Substitutions in a nanobody against a Microvirga DUF6538 domain

The starting design was a 123-residue nanobody (VHH) that rested mainly through CDR3 on the strands and an adjoining helix of its target, a DUF6538 domain-containing protein from Microvirga. All structures and affinities described here were computed, and none was measured.

Target sequence: MVLKMASPWKDPKSGVFYLRVRVPTDLRAKVKGQTIGLPIGDKIVQAKAGETVKASLRTRDPREAKVRFSTALTALNDYWEAVRKGSQRLS

Starting nanobody: QVQLQESGGGLVQAGSSLRLACAATGSISSIYTMGWYRQAPGKQRGMVAIISSRGDAYYADSVKGRFTISRDNAKNTVYLQMNSLKPEDTATYYCHAYGYYVGGGNVRWASYWGQGTQVTVSS

In silico complex, binder last:
Amino acid sequence: MVLKMASPWKDPKSGVFYLRVRVPTDLRAKVKGQTIGLPIGDKIVQAKAGETVKASLRTRDPREAKVRFSTALTALNDYWEAVRKGSQRLS
Amino acid sequence: QVQLQESGGGLVQAGSSLRLACAATGSISSIYTMGWYRQAPGKQRGMVAIISSRGDAYYADSVKGRFTISRDNAKNTVYLQMNSLKPEDTATYYCHAYGYYVGGGNVRWASYWGQGTQVTVSS
């Protein structure tokens, strides 16, 4: 069975693409309310973690949006793994 | 803070290969996502390839099959093997690292960039 991959979401009003993905169920309580910085283009875009993470990809070009989405999603998945393994150094 | 040092750029003929390296040093204490971006004159900086701390890699469509990103976590170094180079690959290549560290009892987010290394591909 092939799982459906997340993809950029286009805001129909502005035409701007967004990353919009669910926070994994096992992490939701741990990360709720945190602000997560995502590498989008050459900038860090801030997004608050709730049921989902939503961040502007800062582009109306679908090809650029796909590239920016892949970058930001990789960083976000890396963060999820760090939280699961307790590898954040919190004091 | 983190310092990124790129190396391996140069002037080569079309069809040639180059290998870029970027070493991360300094006080970042958390997991990195590292990657390469490039910027040609008159264009916006664009993603070339990224790699997670677990080795998962993603590539721009224009370089798939020709470029390979890898990393050595023991050396905090990311590499870009660039094969079958074309004149349109001519650009300044920038190393990027994304990560977090603990400061003042909070997780802090940071993005780091290298100074860039020039790759010029002549026809």

Numbering runs sequentially along each chain and follows no antibody scheme. In the starting model, CDR3 residue Tyr98 lay against target Pro39 and Ile44, Tyr100 against Ala82, Trp109 against Ile36 and Tyr79, and Ser111 against Ile44. Framework Trp113 met target Asp42. Each variant was made from the incumbent, the best design so far, and compared with it. All substitutions were in the nanobody.

Thr33→Lys/Ser52→Asp decreased predicted affinity. Neither original residue, in CDR1 and CDR2 respectively, had held a steady contact, and the variant could not be placed reliably on the target. Lost contacts therefore did not explain the result.

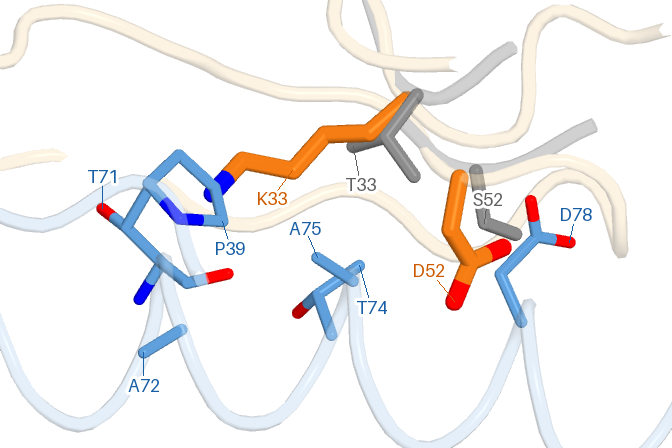
Thr33→Lys/Ser52→Asp laid onto the incumbent's pose near target Thr74, Ala75 and Asp78, with old side chains gray, new ones orange and target residues blue. Here and below, any dashes link polar atoms that lie close in one sampled model; some don't hold up in repeat predictions, and the text doesn't count them.

Ser52→Thr/Tyr98→Val left predicted affinity about the same. Val98 kept target Pro39 but no longer reached Ile44. The pose shifted, with Thr52 meeting target Thr74 and the nanobody's Tyr58 settling on Ser70 and Thr71. Gains on the helix may have offset the loss on the strand. The starting design remained the incumbent.

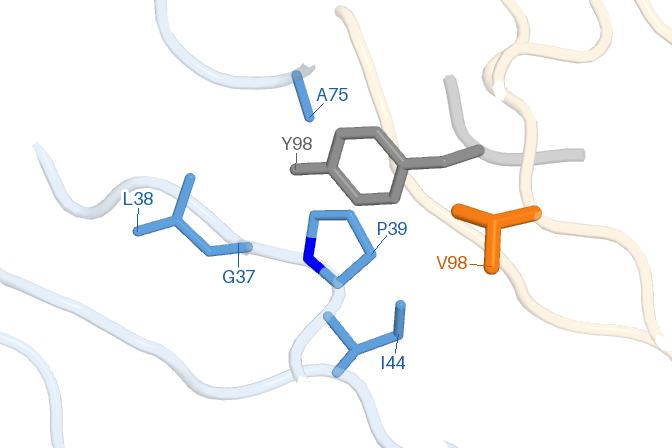
Tyr98→Val with target Gly37, Pro39 and Ile44.

With Ser53→Glu/Tyr100→Gln, predicted affinity decreased. Ser53 in CDR2 had grazed target Asp78, and Tyr100 had covered Ala82. The variant's pose was uncertain, but an acid beside Asp78 and the loss of an aromatic ring were both plausible costs.

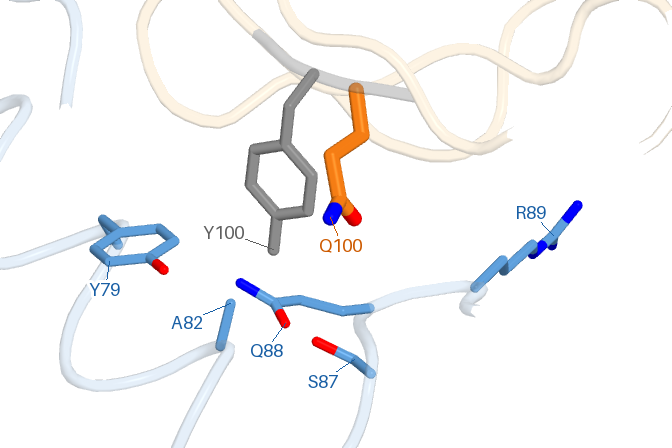
Tyr100→Gln laid onto the incumbent's pose near target Tyr79 and Ala82.

Val102→Arg/Ser111→His, both in CDR3, also decreased predicted affinity. Val102 had only brushed target Arg89, while Ser111 had sat against Ile44. No dependable pose emerged, and either the added charge or the bulkier histidine could have been responsible.

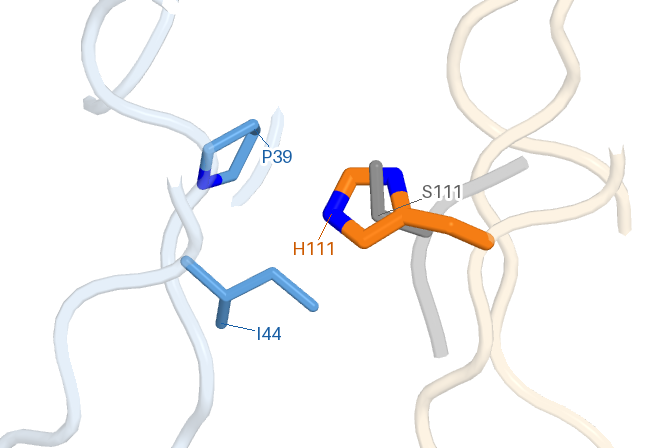
Ser111→His with target Pro39 and Ile44.

Predicted affinity decreased for Ser29→Ile/Thr33→Arg. Neither CDR1 position had engaged the target steadily, and the variant found no clear placement. This second loss with a long basic residue at position 33 suggested limited room there, although both came with another substitution.

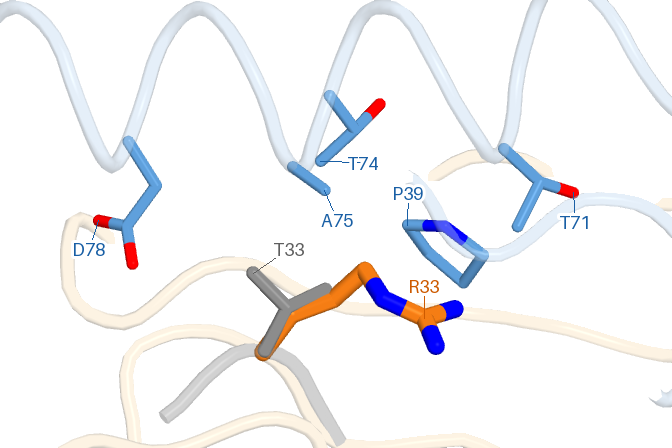
Thr33→Arg laid onto the incumbent's pose near target Thr74, Ala75 and Asp78.

Ile28→Glu/Val102→Arg increased predicted affinity and became the incumbent. Position 28 in CDR1 made no steady contact before or after, and Arg102 gave up the valine's faint touch on target Arg89. The pose shifted, but the substituted residues' own contacts did not explain the gain. Arg102 was evidently tolerable, which cast suspicion on His111 in the earlier pairing.

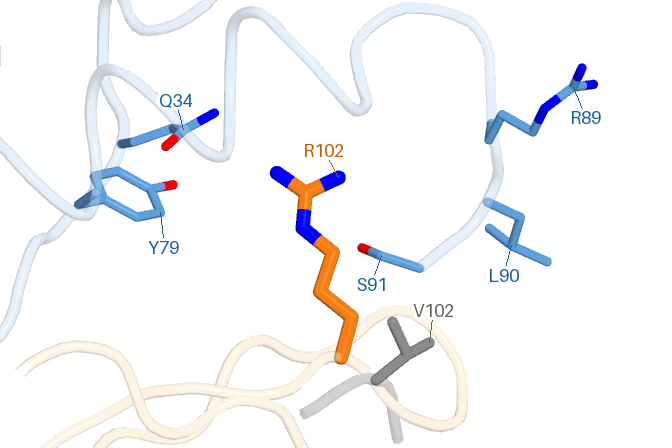
Val102→Arg with target Tyr79, Arg89 and Leu90.

Tyr32→Arg/Trp109→Tyr decreased predicted affinity. In the new incumbent, CDR1 residue Tyr32 lay on target Asp78 and Ala82, and Trp109 spanned Ile36, Gly37, Ile44 and Tyr79. The variant had no reliable pose. A tyrosine might cover that largely nonpolar patch less fully than tryptophan, but the two effects could not be separated.

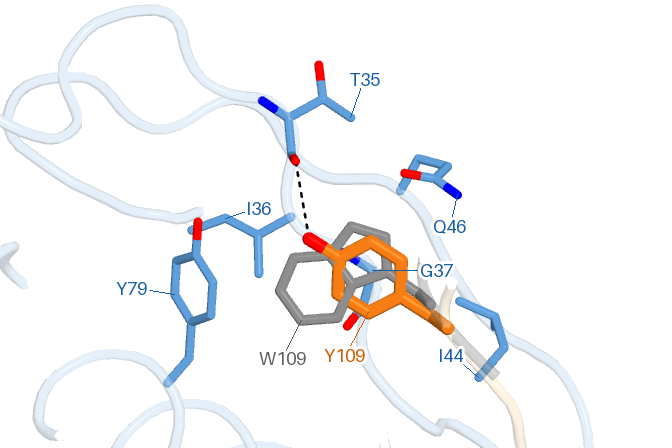
Trp109→Tyr with target Ile36, Gly37, Ile44 and Tyr79.

For Ser52→Tyr/Arg54→Thr, in CDR2, predicted affinity decreased. Ser52 had lightly touched target Thr74 and Asp78, and Arg54 had lain against Glu81 and formed a salt bridge with it. Threonine could not keep that bridge, and a ring at position 52 may have crowded the helix, though the pose was unresolved.

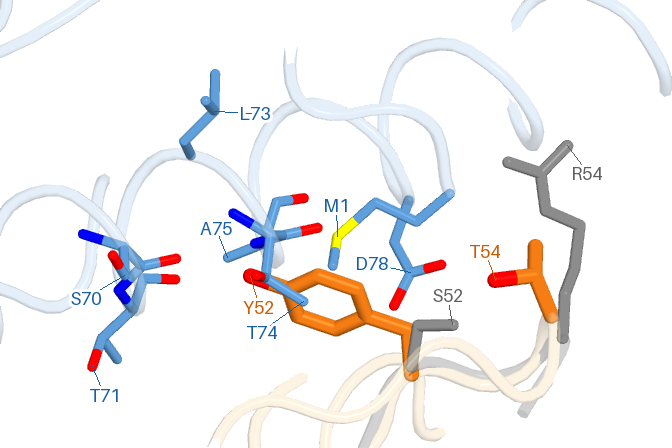
Ser52→Tyr/Arg54→Thr laid onto the incumbent's pose near target Thr74 and Asp78.

Thr33→Asn/Arg54→Glu decreased predicted affinity as well. Thr33 had been hydrogen-bonded to target Asp78, and the glutamate put a negative charge where Arg54 had paired with Glu81. Repulsion from this acidic stretch was a reasonable inference, but the model gave no firm pose in which to check it.

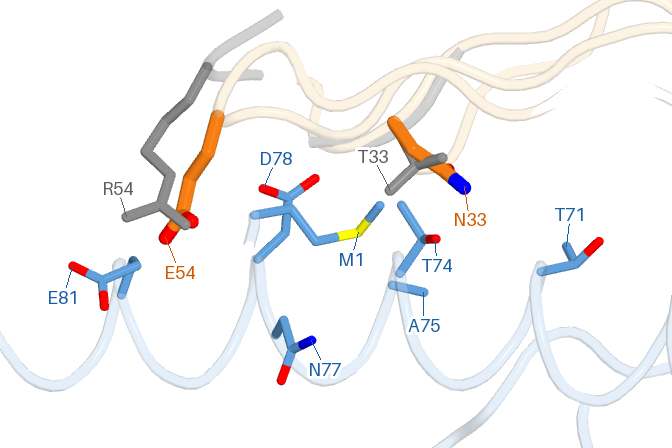
Thr33→Asn/Arg54→Glu laid onto the incumbent's pose near target Asp78 and Glu81.

Ser52→Val/Tyr98→Ser led to a decrease in predicted affinity. Ser52 had only skimmed the helix, whereas Tyr98 had hydrogen-bonded to the backbone of target Gly37 and contacted Pro39, Ile44 and Ala75. The variant's placement was doubtful, and serine was probably too short to link strand and helix in that way.

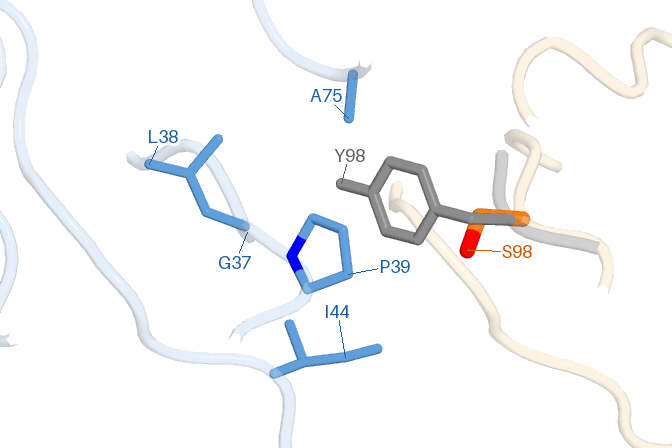
Tyr98→Ser laid onto the incumbent's pose near target Gly37, Pro39, Ile44 and Ala75.

Thr33→His/Ser52→Arg decreased predicted affinity sharply. It replaced the threonine bonded to target Asp78 and the serine next to Thr74 and Asp78, and no convincing complex resulted. Arginine can pair with an acid, but these larger side chains may not have fitted so close to the helix.

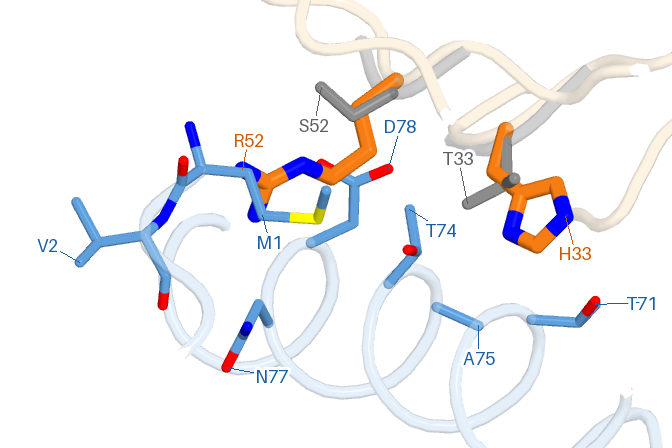
Thr33→His/Ser52→Arg laid onto the incumbent's pose near target Thr71, Thr74 and Asp78.

Predicted affinity decreased with Tyr98→Phe/Tyr100→Leu, and the pose became uncertain. Phenylalanine lacked the hydroxyl that probably supplied the bond to target Gly37, and leucine replaced the ring lying on Tyr79 and Ala82. Hydrophobic character alone seemed insufficient for this pair of positions.

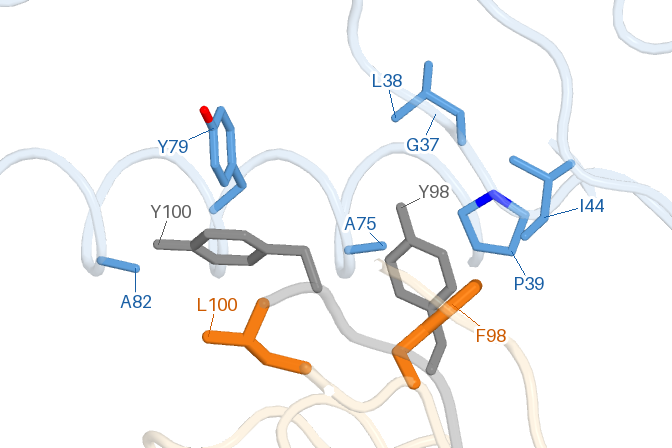
Tyr98→Phe/Tyr100→Leu laid onto the incumbent's pose near target Gly37, Pro39, Tyr79 and Ala82.

Tyr98→Arg/Tyr100→Asp produced a large decrease in predicted affinity. Charged groups replaced the rings that had covered target Pro39, Ile44, Ala75, Tyr79 and Ala82, and the variant could not be positioned with confidence. Burying charges against this mostly nonpolar surface would be expected to be costly.

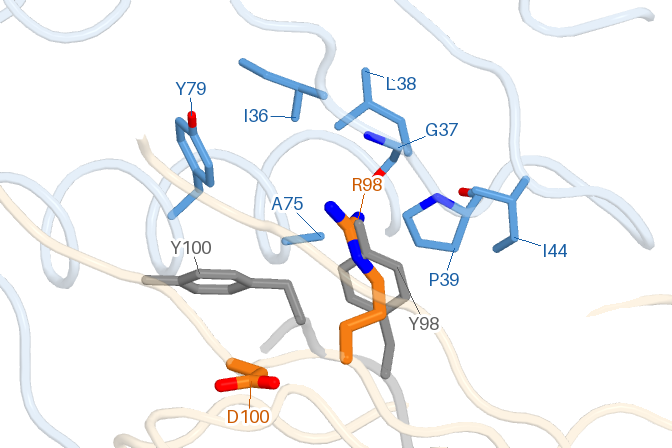
Tyr98→Arg/Tyr100→Asp with target Pro39, Ile44, Ala75 and Tyr79.

Arg54→Tyr/Tyr58→Ile, in CDR2, increased predicted affinity and was carried forward along with Glu28 and Arg102. Tyr54 gave up the salt bridge but lay across both target Asp78 and Glu81, while Ile58 kept the contact with Ser70. The nanobody's Trp109 also gained a hydrogen bond to the backbone of target Thr35. Broader packing may have outweighed an exposed ion pair, though neither substitution was tested alone.

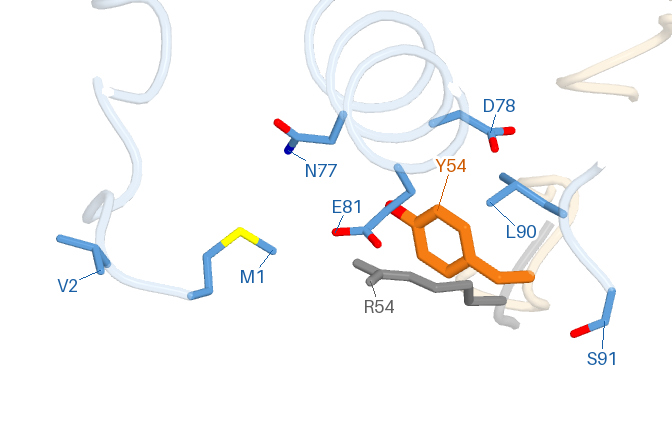
Arg54→Tyr with target Asn77, Asp78 and Glu81.

Ser30→Tyr/Tyr54→Arg decreased predicted affinity by a wide margin. Position 30 in CDR1, previously without a steady contact, now reached target Ala82, and the nanobody's Ser111 gained a contact with Ile44. The restored Arg54, however, only grazed Asp78 and Glu81 and did not recover its salt bridge. This fitted a useful role for Tyr54, although Tyr30 might have contributed to the loss.

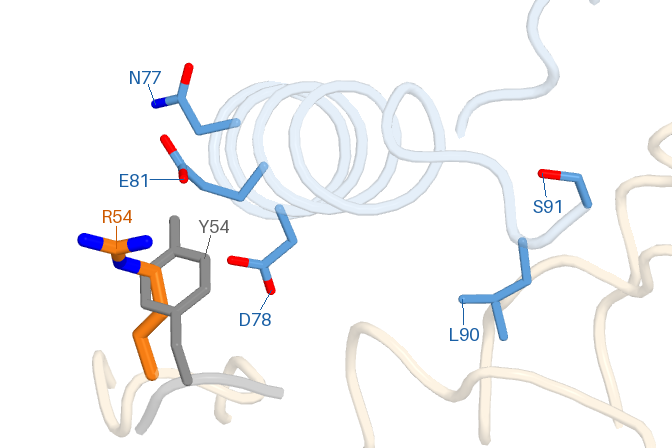
Tyr54→Arg with target Asp78 and Glu81.

With Tyr32→Lys/Ile50→Thr, predicted affinity decreased steeply and no trustworthy pose remained. Tyr32 had covered target Asp78, Tyr79 and Ala82, and Ile50 in CDR2 had rested on Thr71 and Thr74. Both substitutions removed nonpolar surface from the face meeting the helix, and either could have mattered.

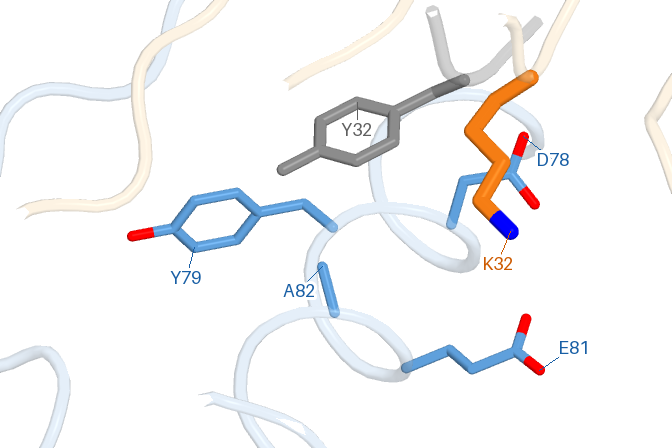
Tyr32→Lys with target Asp78, Tyr79 and Ala82.

Glu28→Gly/Ser53→Arg greatly decreased predicted affinity. Glu28 had no steady partner, but Ser53 had hydrogen-bonded to target Asp78 through both backbone and side chain. The variant's pose was undetermined. Arginine probably could not reproduce that short-range arrangement, and glycine may also have loosened CDR1.

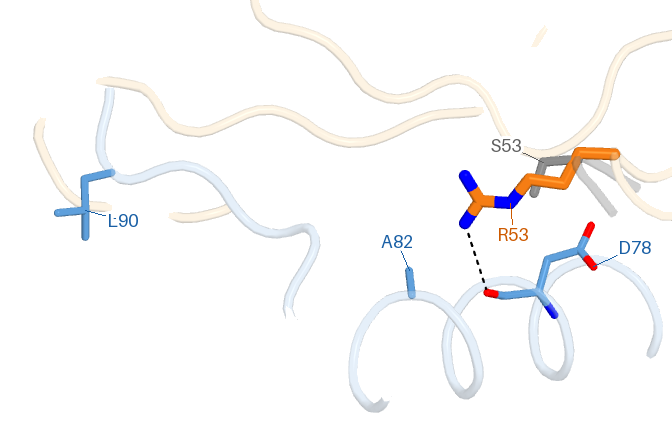
Ser53→Arg with target Asp78, Ala82 and Leu90.

Tyr32→Arg/Asp56→Lys increased predicted affinity and replaced the incumbent. Arg32 lost the tyrosine's contacts with target Tyr79 and Ala82, but stayed against Asp78 and formed a salt bridge with it. In CDR2, Lys56 just touched Thr74, where Asp56 had made no steady contact. Both substitutions added positive charge, which plausibly suited the acidic helix. The earlier loss with Arg32 might thus have come from Trp109→Tyr, though the background also differed.

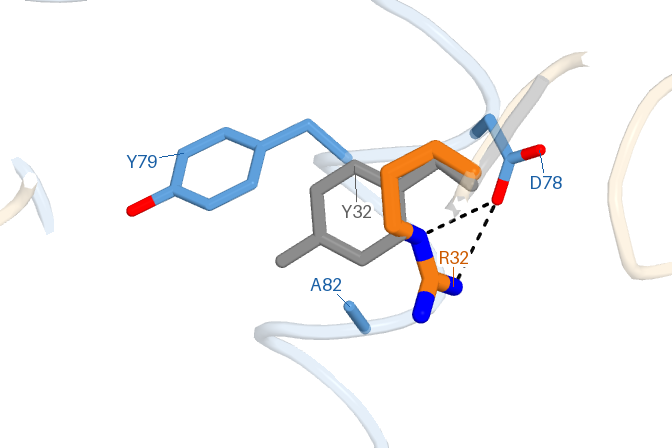
Tyr32→Arg with target Asp78, Tyr79 and Ala82.

This variant was the best overall, with a confidently modelled interface and a large increase in predicted affinity over the start. It carried Ile28→Glu/Tyr32→Arg/Arg54→Tyr/Asp56→Lys/Tyr58→Ile/Val102→Arg.

Final nanobody: QVQLQESGGGLVQAGSSLRLACAATGSESSIRTMGWYRQAPGKQRGMVAIISSYGKAIYADSVKGRFTISRDNAKNTVYLQMNSLKPEDTATYYCHAYGYYRGGGNVRWASYWGQGTQVTVSS

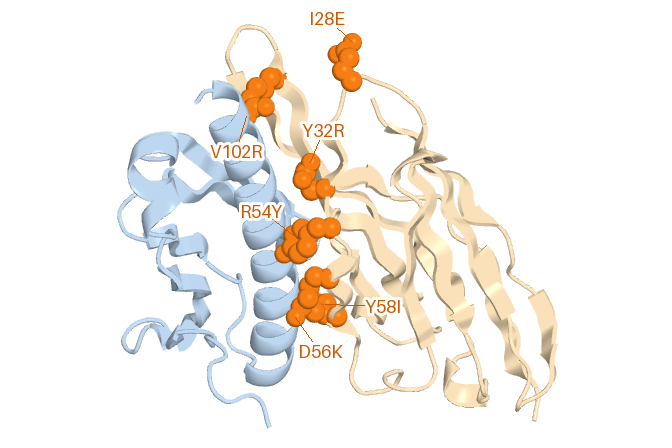
The final complex, with the target pale blue, the nanobody pale orange and side chains that differ from the start shown as orange spheres.

On the target's strands and the neighboring helix surface, the predictions favored large CDR3 aromatics that could also form hydrogen bonds. Tyr98 covered target Gly37, Pro39, Ile44 and Ala75 and bonded to the Gly37 backbone. Trp109 covered Ile36, Gly37 and Tyr79 and bonded to the Thr35 backbone, while Tyr100 lay on Tyr79.

Around target Asp78, they favored a mixed set of nanobody side chains: Arg32 for a salt bridge, Ser53 for close hydrogen bonds, a small residue at position 52, and Tyr54 reaching across to Glu81. Further along the helix, compact or nonpolar residues completed the interface, with Thr33 on target Thr74 and Ala75, Ile50 on Thr71, Ile58 on Ser70 and framework Met47 on Val67.

The predictions argued against bulky residues at nanobody positions 33, 52 and 53, acids facing target Asp78 or Glu81, and smaller or charged replacements for the CDR3 aromatics, although Val98 was tolerated in a shifted pose. Positive charge appeared to help only where it had room. Because every variant combined two substitutions, these preferences for individual positions remained inferences.